The target was a putative quinol monooxygenase from Vibrio, possibly a single domain of it: MSEKTLTCVAVFAAREGKAQQLKEILDNLVIHTRKEPGCLSYEVFTSTENNQRFLVNELYKSKADFEYHSNTPYLKALQRELPKLAEEADIRTY

The starting binder was a nanobody: QVQLVESGGGLVQAGGSLRLSCAASGSIFRIYVMGWYRQAPGKQRELVATISDDGIIDYADSVKGRFTISRDNAKNTVYLQMNSLKPEDTAVYYCRHLIWPENVLRFYWGQGTQVTVSS

Predicted starting complex, target first:
Amino acid sequence: MSEKTLTCVAVFAAREGKAQQLKEILDNLVIHTRKEPGCLSYEVFTSTENNQRFLVNELYKSKADFEYHSNTPYLKALQRELPKLAEEADIRTY
Amino acid sequence: QVQLVESGGGLVQAGGSLRLSCAASGSIFRIYVMGWYRQAPGKQRELVATISDDGIIDYADSVKGRFTISRDNAKNTVYLQMNSLKPEDTAVYYCRHLIWPENVLRFYWGQGTQVTVSS
Repeated sequence: MSEKTLTCVAVFAAREGKAQQLKEILDNLVIHTRKEPGCLSYEVFTSTENNQRFLVNELYKSKADFEYHSNTPYLKALQRELPKLAEEADIRTY
Repeated sequence: QVQLVESGGGLVQAGGSLRLSCAASGSIFRIYVMGWYRQAPGKQRELVATISDDGIIDYADSVKGRFTISRDNAKNTVYLQMNSLKPEDTAVYYCRHLIWPENVLRFYWGQGTQVTVSS
């Protein structure tokens, strides 16, 4: 019996002067995350109205595959950097 | 309805010590990063220390060797042991955590606790 796919939408607002550094980390996440067997899609967008704001649209085969993603070394590295790089973070699952 | 509450602030003489606590309450599935920030009058808010849920710690250069962050995951509480305090450490100290309550992962702030270091 197949499990329900999971969508994740993450929105980040970079701290002043940190947008490029945050974008580079997100771009690196795209490379690593797309190699995960459970990742169906993973794409980063920059807001046309505010180049400090990014959206990541993510799709996983299951909740378990999202939990695998959540514990990878590269995602944990982002979590450690977010206090320095992001003024806001809003990550939702569907 | 996650709430962060700081305590332990106060007035202390230079060279003294204080221990700050920040207790998180409400519906909490996981706290990924716990952090302390401070804001002195007329200055920008700055990061002081963070501790991740896998135990990786980071300090601002201005506090390295004097401050120690720790967390008690069973109590959802973070501590900041502040030793060798200086007048320039005077600020409102805030906790700010990356928390997943049930359906949204985001930063949450405490309301702050005042630390005043007199010469």

Residues are numbered sequentially along each chain, not by an antibody scheme. The site on the target had a helical part, including Phe66, Glu67, Lys76, Gln79, Arg80, Leu82, Pro83 and Lys84, and a strand from Glu87 to Thr93. The binder's CDR1 and CDR2 loops faced the helices, CDR3 touched both helices and strand, and a few framework residues lay near the turn between them. All structures and binding effects described here were predicted from computer models, not measured.

Round 1 made the substitution p.Glu102Asp in CDR3, where the glutamate had no stable contact with the target. The design ranked about the same, and the starting sequence remained the running best. Aspartate made no contact either, so shortening this acidic side chain apparently mattered little.

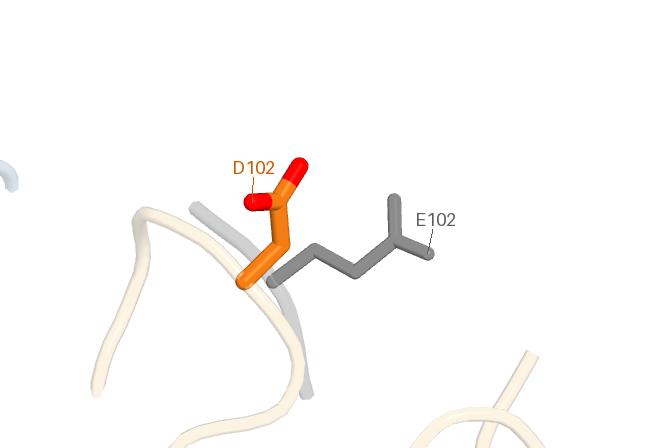
The site of p.Glu102Asp, with no target residue near enough to draw; close-ups show the old side chain in gray, the new in orange and target residues in blue. These views use one predicted model apiece and draw its polar contacts as dashes; the text follows the consensus of the predictions, so the two can differ.

In round 2, p.Tyr32Asn replaced a CDR1 ring that rested against the target's Gln79. The variant ranked better and became the running best. Asn32 formed a hydrogen bond with Gln79. Amide side chains can both donate and accept such bonds, and this compact partner may have fitted beside the glutamine more easily than the bulky tyrosine.

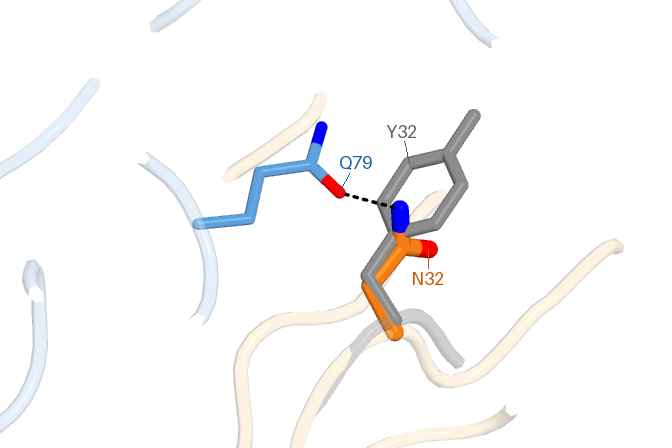
The p.Tyr32Asn substitution beside target Gln79.

Round 3 combined p.Ser52Ile, p.Leu98Thr and p.Leu105Trp. The binder's Ser52 had lain against target Arg80 and Leu98 against Gln79, while Leu105 touched Ile91 and shared a backbone hydrogen bond with it. The modelled interface deteriorated sharply, and the set was dropped. Trp105 kept the Ile91 contacts and reached Leu82, but Ile52 and Thr98 had no steady partners, and the bond from Asn32 to Gln79 vanished. A looser hold on the helix was a plausible cause, although no single substitution could be blamed.

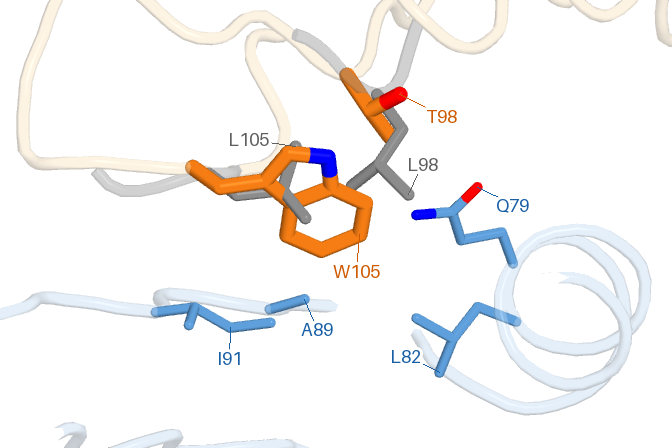
The p.Leu105Trp and p.Leu98Thr substitutions with target Gln79, Leu82, Ala89 and Ile91.

Round 4 introduced p.Asn32Pro, p.Asp54Glu and p.Trp100Arg. Asn32 had been hydrogen-bonded to target Gln79, Asp54 had formed a salt bridge with Arg80, and Trp100 had covered Phe66, Ile91 and Thr93. This design was predicted to bind more tightly, and all three changes passed into the running best. Pro32 sat against Gln79, the longer Glu54 paired with Lys76, and Arg100 exchanged the tryptophan's packing for a salt bridge with Glu67. Well-placed opposite charges may have helped, as may a loop stiffened by proline, but the round could not apportion the credit.

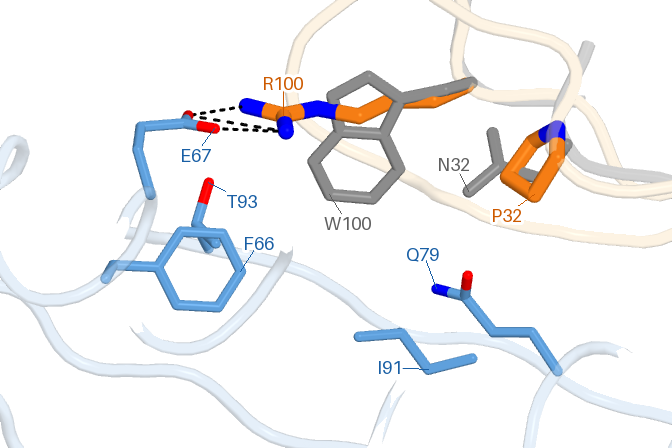
The p.Trp100Arg and p.Asn32Pro substitutions with target Phe66, Glu67, Gln79, Ile91 and Thr93.

Round 5 tested p.Ser52Tyr alone, at the CDR2 serine beside target Arg80. It ranked far worse and was discarded. The tyrosine packed against Arg80 and hydrogen-bonded to its backbone, yet the binder's Pro32 and Val33 lost Gln79, and Glu54 no longer packed against Lys76. The large ring probably gained its own contacts by displacing its neighbours from the helix.

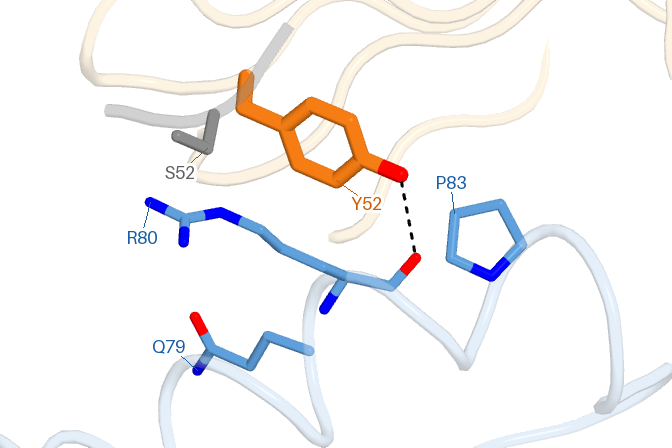
The p.Ser52Tyr substitution near target Gln79, Arg80 and Pro83.

The substitution in round 6, p.Ile57Leu, involved a CDR2 residue with no lasting target contact. Predicted binding was essentially unchanged, so Ile57 stayed. Leucine likewise made no steady contact, as might be expected from an exchange of similar side chains outside the interface. Nearby Glu54 gained a salt bridge to target Arg80 without evident benefit.

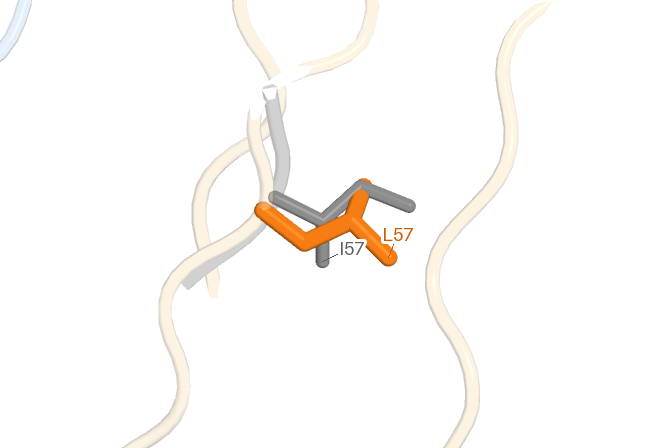
The site of p.Ile57Leu, with no target residue close enough to show.

Round 7 brought together p.Phe29Val, p.Arg100Trp and p.Leu105Tyr. Phe29 had only grazed target Glu67, Arg100 had been paired with that same acid, and Leu105 had held Ile91. Binding was predicted to be much weaker, and the running best stood. Val29 had no partner, Tyr105 reproduced the leucine's contacts, and Trp100 lay against Phe66. The missing Glu67 salt bridge was the most visible loss, though the other changes could also have contributed.

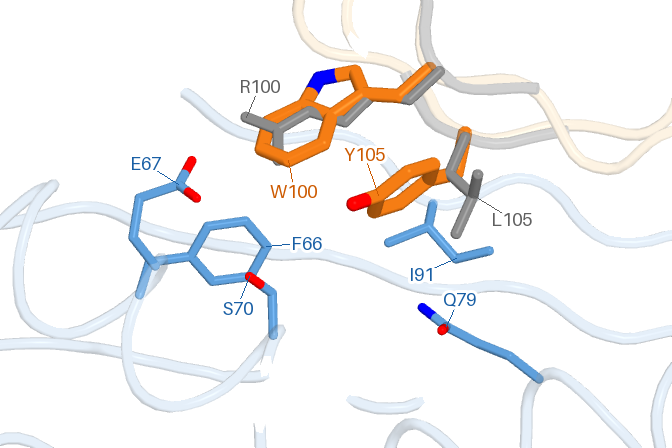
The p.Leu105Tyr and p.Arg100Trp substitutions among target Phe66, Glu67, Ser70, Gln79 and Ile91.

In round 8, p.Arg100His changed only the arginine paired with target Glu67. The design ranked worse, and arginine was retained. His100 made no stable contact. Histidine is shorter and mostly uncharged at neutral pH, so this isolated change suggested that reaching Glu67 with a positive charge was valuable.

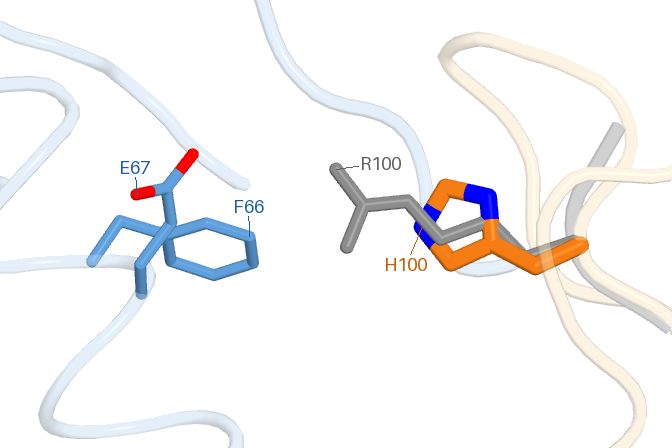
The p.Arg100His substitution near target Phe66 and Glu67.

Round 9 altered CDR3 with p.Arg96His, p.Val104Glu and p.Arg106Ile. Arg96 had hydrogen-bonded to the target backbone at Ala86 and Glu87, Val104 had rested on Arg92, and Arg106 had sat near the like charge of Arg92. Together the changes were expected to hurt considerably, and none was kept. Glu104 formed a salt bridge with Arg92 and Ile106 touched Asp90, but His96 merely brushed Glu87. Losing the arginine's backbone bonds may have outweighed the improved charge pairing, although that substitution was never tried alone.

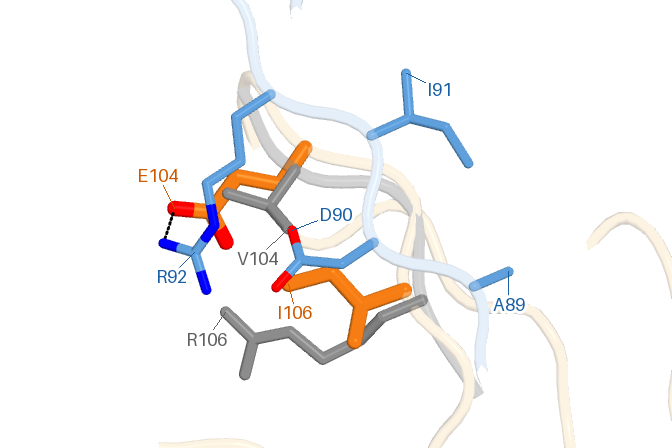
The p.Arg106Ile and p.Val104Glu substitutions along target Ala89, Asp90, Ile91 and Arg92.

Round 10 comprised p.Arg100Trp, p.Asn103Asp and p.Leu105Phe, at residues that had engaged target Glu67, Thr93 and Ile91, respectively. The result ranked far below the running best and was set aside. Trp100 met Phe66 and Ser70, Asp103 kept the backbone pairing with Thr93 but lost a second hydrogen bond to it, and Phe105 touched Gln79 as well as Ile91. The extra aromatic packing apparently did not make up for the lost polar contacts.

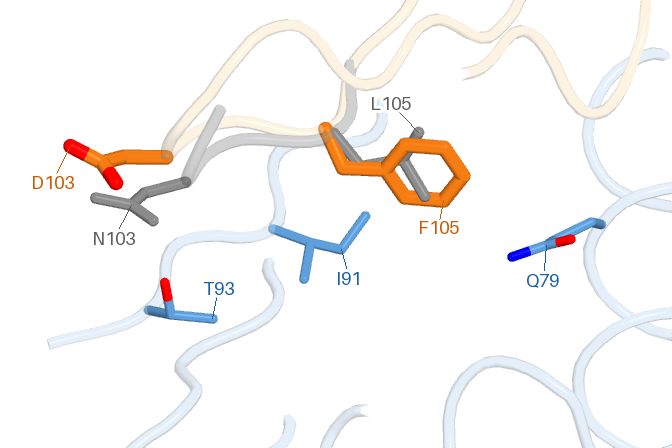
The p.Leu105Phe and p.Asn103Asp substitutions with target Gln79, Ile91 and Thr93.

Round 11 made the single substitution p.Phe107Met, replacing a CDR3 ring that lay across target Leu82, Pro83 and Ala89. The modelled interface deteriorated greatly, so phenylalanine stayed. Met107 touched Pro83 and Ala89 and gained a backbone bond to the latter, but it lost Leu82, which the binder's Leu98 now contacted. Although also hydrophobic, the slender, flexible methionine probably covered this patch less well than a broad, rigid ring.

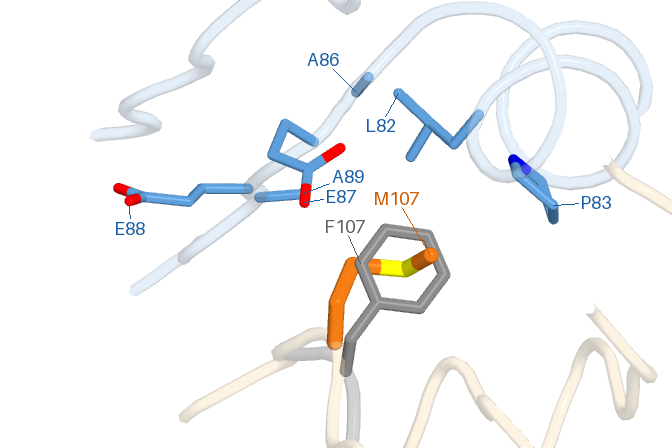
The p.Phe107Met substitution beside target Leu82, Pro83 and Ala86 through Ala89.

In round 12, p.Pro32Gly, p.Ser52Asp and p.Arg100Trp replaced the binder's partners for Gln79, Arg80 and Glu67, respectively. The variant was predicted to bind far more weakly and was not carried forward. Asp52 gained a salt bridge with Arg80, and Asp53 one with Lys76. However, Gly32 and Val33 both lost Gln79, Glu54 lost its bridge to Lys76, and Trp100 touched only Phe66. Glycine may have loosened CDR1 while the Glu67 pairing was also missing, but these effects could not be separated.

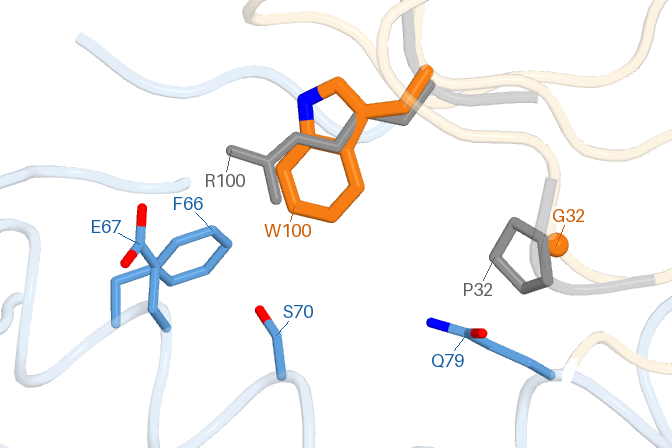
The p.Arg100Trp and p.Pro32Gly substitutions with target Phe66, Glu67, Ser70 and Gln79.

Round 13 joined p.Leu98Asp, p.Val104Ile and p.Leu105Phe, whose original side chains had packed against target Gln79, Arg92 and Ile91, respectively. It ranked much worse, leaving the running best in place. Ile104 and Phe105 preserved the strand contacts, but Asp98 found no partner. Pro32 and Val33 also came away from Gln79, and Ser52 from Arg80, while framework residues picked up target Arg15 and Glu16. This pattern suggested that the binder had shifted, perhaps because a short, charged residue could not do the packing of Leu98.

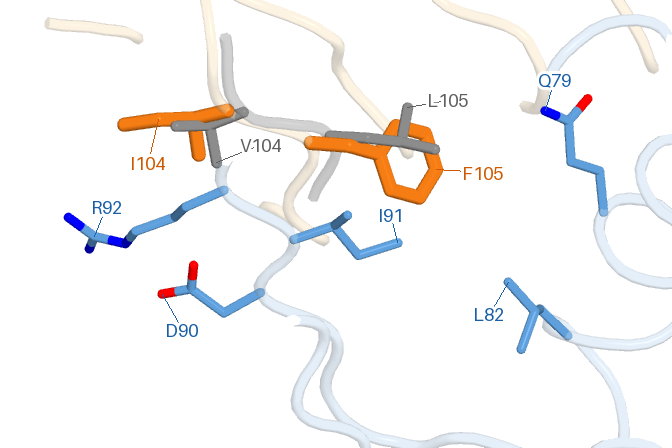
The p.Leu105Phe and p.Val104Ile substitutions with target Gln79, Leu82, Asp90, Ile91 and Arg92.

Round 14 tried p.Phe29Gln, p.Leu98Phe and p.Arg100Lys. Phe29 had skimmed target Glu67, Leu98 had leaned on Gln79, and Arg100 had supplied the bridge to Glu67. The combination was expected to hurt and was not adopted. Phe98 spread across Gln79, Leu82, Ala89 and Ile91, whereas Gln29 and Lys100 made no steady contacts. Lysine kept the charge but may have lacked the reach and forked hydrogen-bonding tip of arginine. Whether Phe98 would help alone remained unknown.

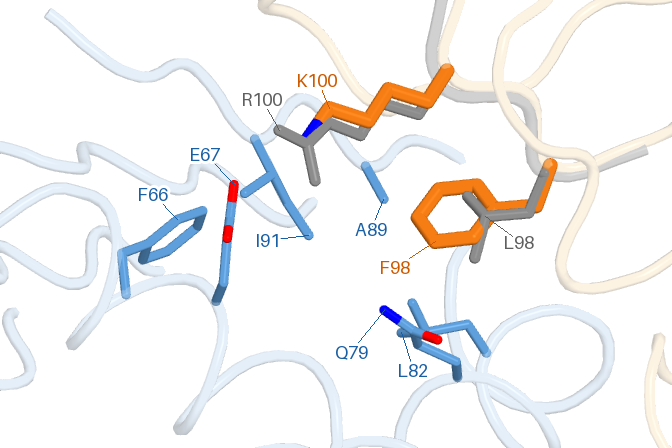
The p.Leu98Phe and p.Arg100Lys substitutions with target Phe66, Glu67, Gln79, Leu82, Ala89 and Ile91.

In round 15, p.Pro101Ala replaced a CDR3 proline that had no persistent contact with the target. The modelled interface improved, and this design became the running best. Ala101 had no steady partner either, so the contacts did not explain the gain. One possibility was that removing the proline ring let the loop settle more comfortably next to Arg100.

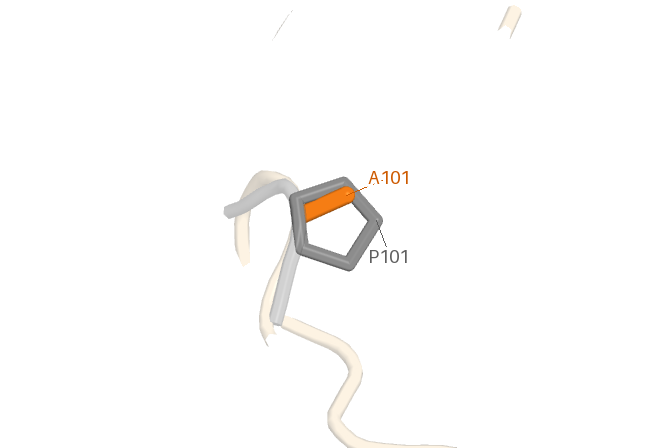
The site of p.Pro101Ala, with no target residue within drawing range.

Round 16 examined p.Val33Tyr in CDR1, where the valine lay against target Gln79. Weaker binding was predicted, and valine was kept. Tyr33 reached Gln79, Arg80 and Pro83, but Pro32, Ser52 and Glu54 each lost their packing on the helix. As in round 5, a large ring seemed to crowd out its neighbours.

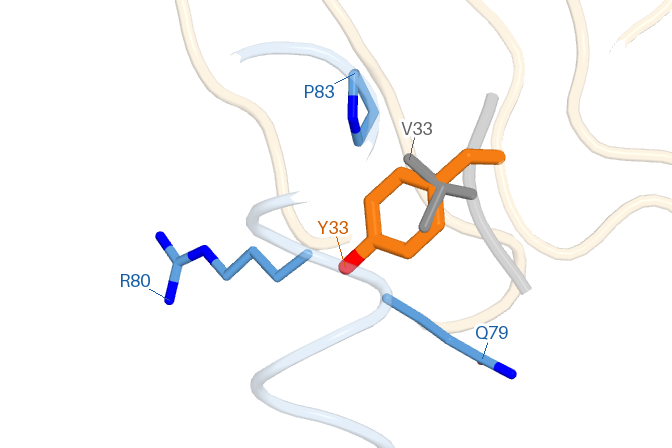
The p.Val33Tyr substitution against target Gln79, Arg80 and Pro83.

Round 17 made p.Thr50Ser at a CDR2 residue touching target Pro83. The design ranked roughly level with the running best, which kept its threonine. Ser50 still touched Pro83, while the binder's Tyr37 gained packing on that proline and Phe107 lost it. The threonine's methyl group therefore appeared dispensable.

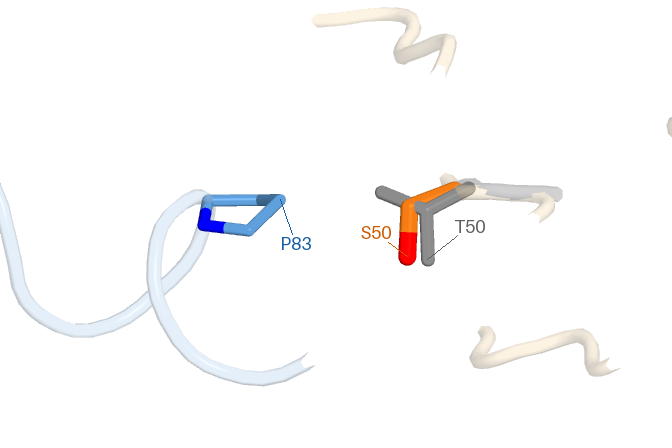
The p.Thr50Ser substitution next to target Pro83.

The best design overall came from round 15 and differed from the start by p.Tyr32Pro, p.Asp54Glu, p.Trp100Arg and p.Pro101Ala. It ranked far better than the starting nanobody, and its interface was predicted with confidence. Its sequence was: QVQLVESGGGLVQAGGSLRLSCAASGSIFRIPVMGWYRQAPGKQRELVATISDEGIIDYADSVKGRFTISRDNAKNTVYLQMNSLKPEDTAVYYCRHLIRAENVLRFYWGQGTQVTVSS

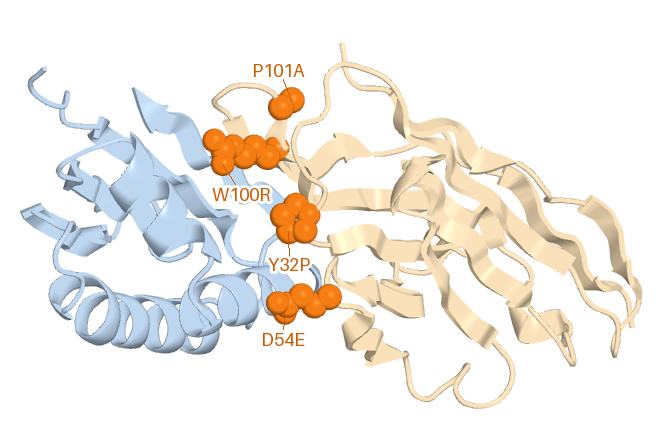
The whole final complex, with the target in pale blue, the binder in pale orange and the side chains that differ from the start as orange spheres.

For this target, the predictions favored a broad aromatic ring at binder position 107, over target Leu82, Pro83 and Ala89, and arginine at 100 to pair with Glu67. Against the helix bearing Gln79 and Arg80, they favored compact side chains: Pro32, Val33 and Ser52. The best model also placed Leu98 on Gln79, the acids Glu54 and Asp58 opposite Lys76 and Lys84, and Arg96 on the backbone of Ala86 and Glu87, while Asn103 and Leu105 paired with the target strand through their backbones. None of these latter residues was tested singly. Alanine was preferred to proline at 101, and conservative changes at 50, 57 and 102 made little difference.

The predictions argued against tyrosine at 33 or 52, histidine at 100 and methionine at 107. With less certainty, because other substitutions accompanied them, they also disfavored lysine or tryptophan at 100, histidine at 96, short polar residues at 98 and aromatics at 105. Added contacts did not by themselves improve a modelled interface, particularly when the new side chain cost its neighbours their hold on the helix.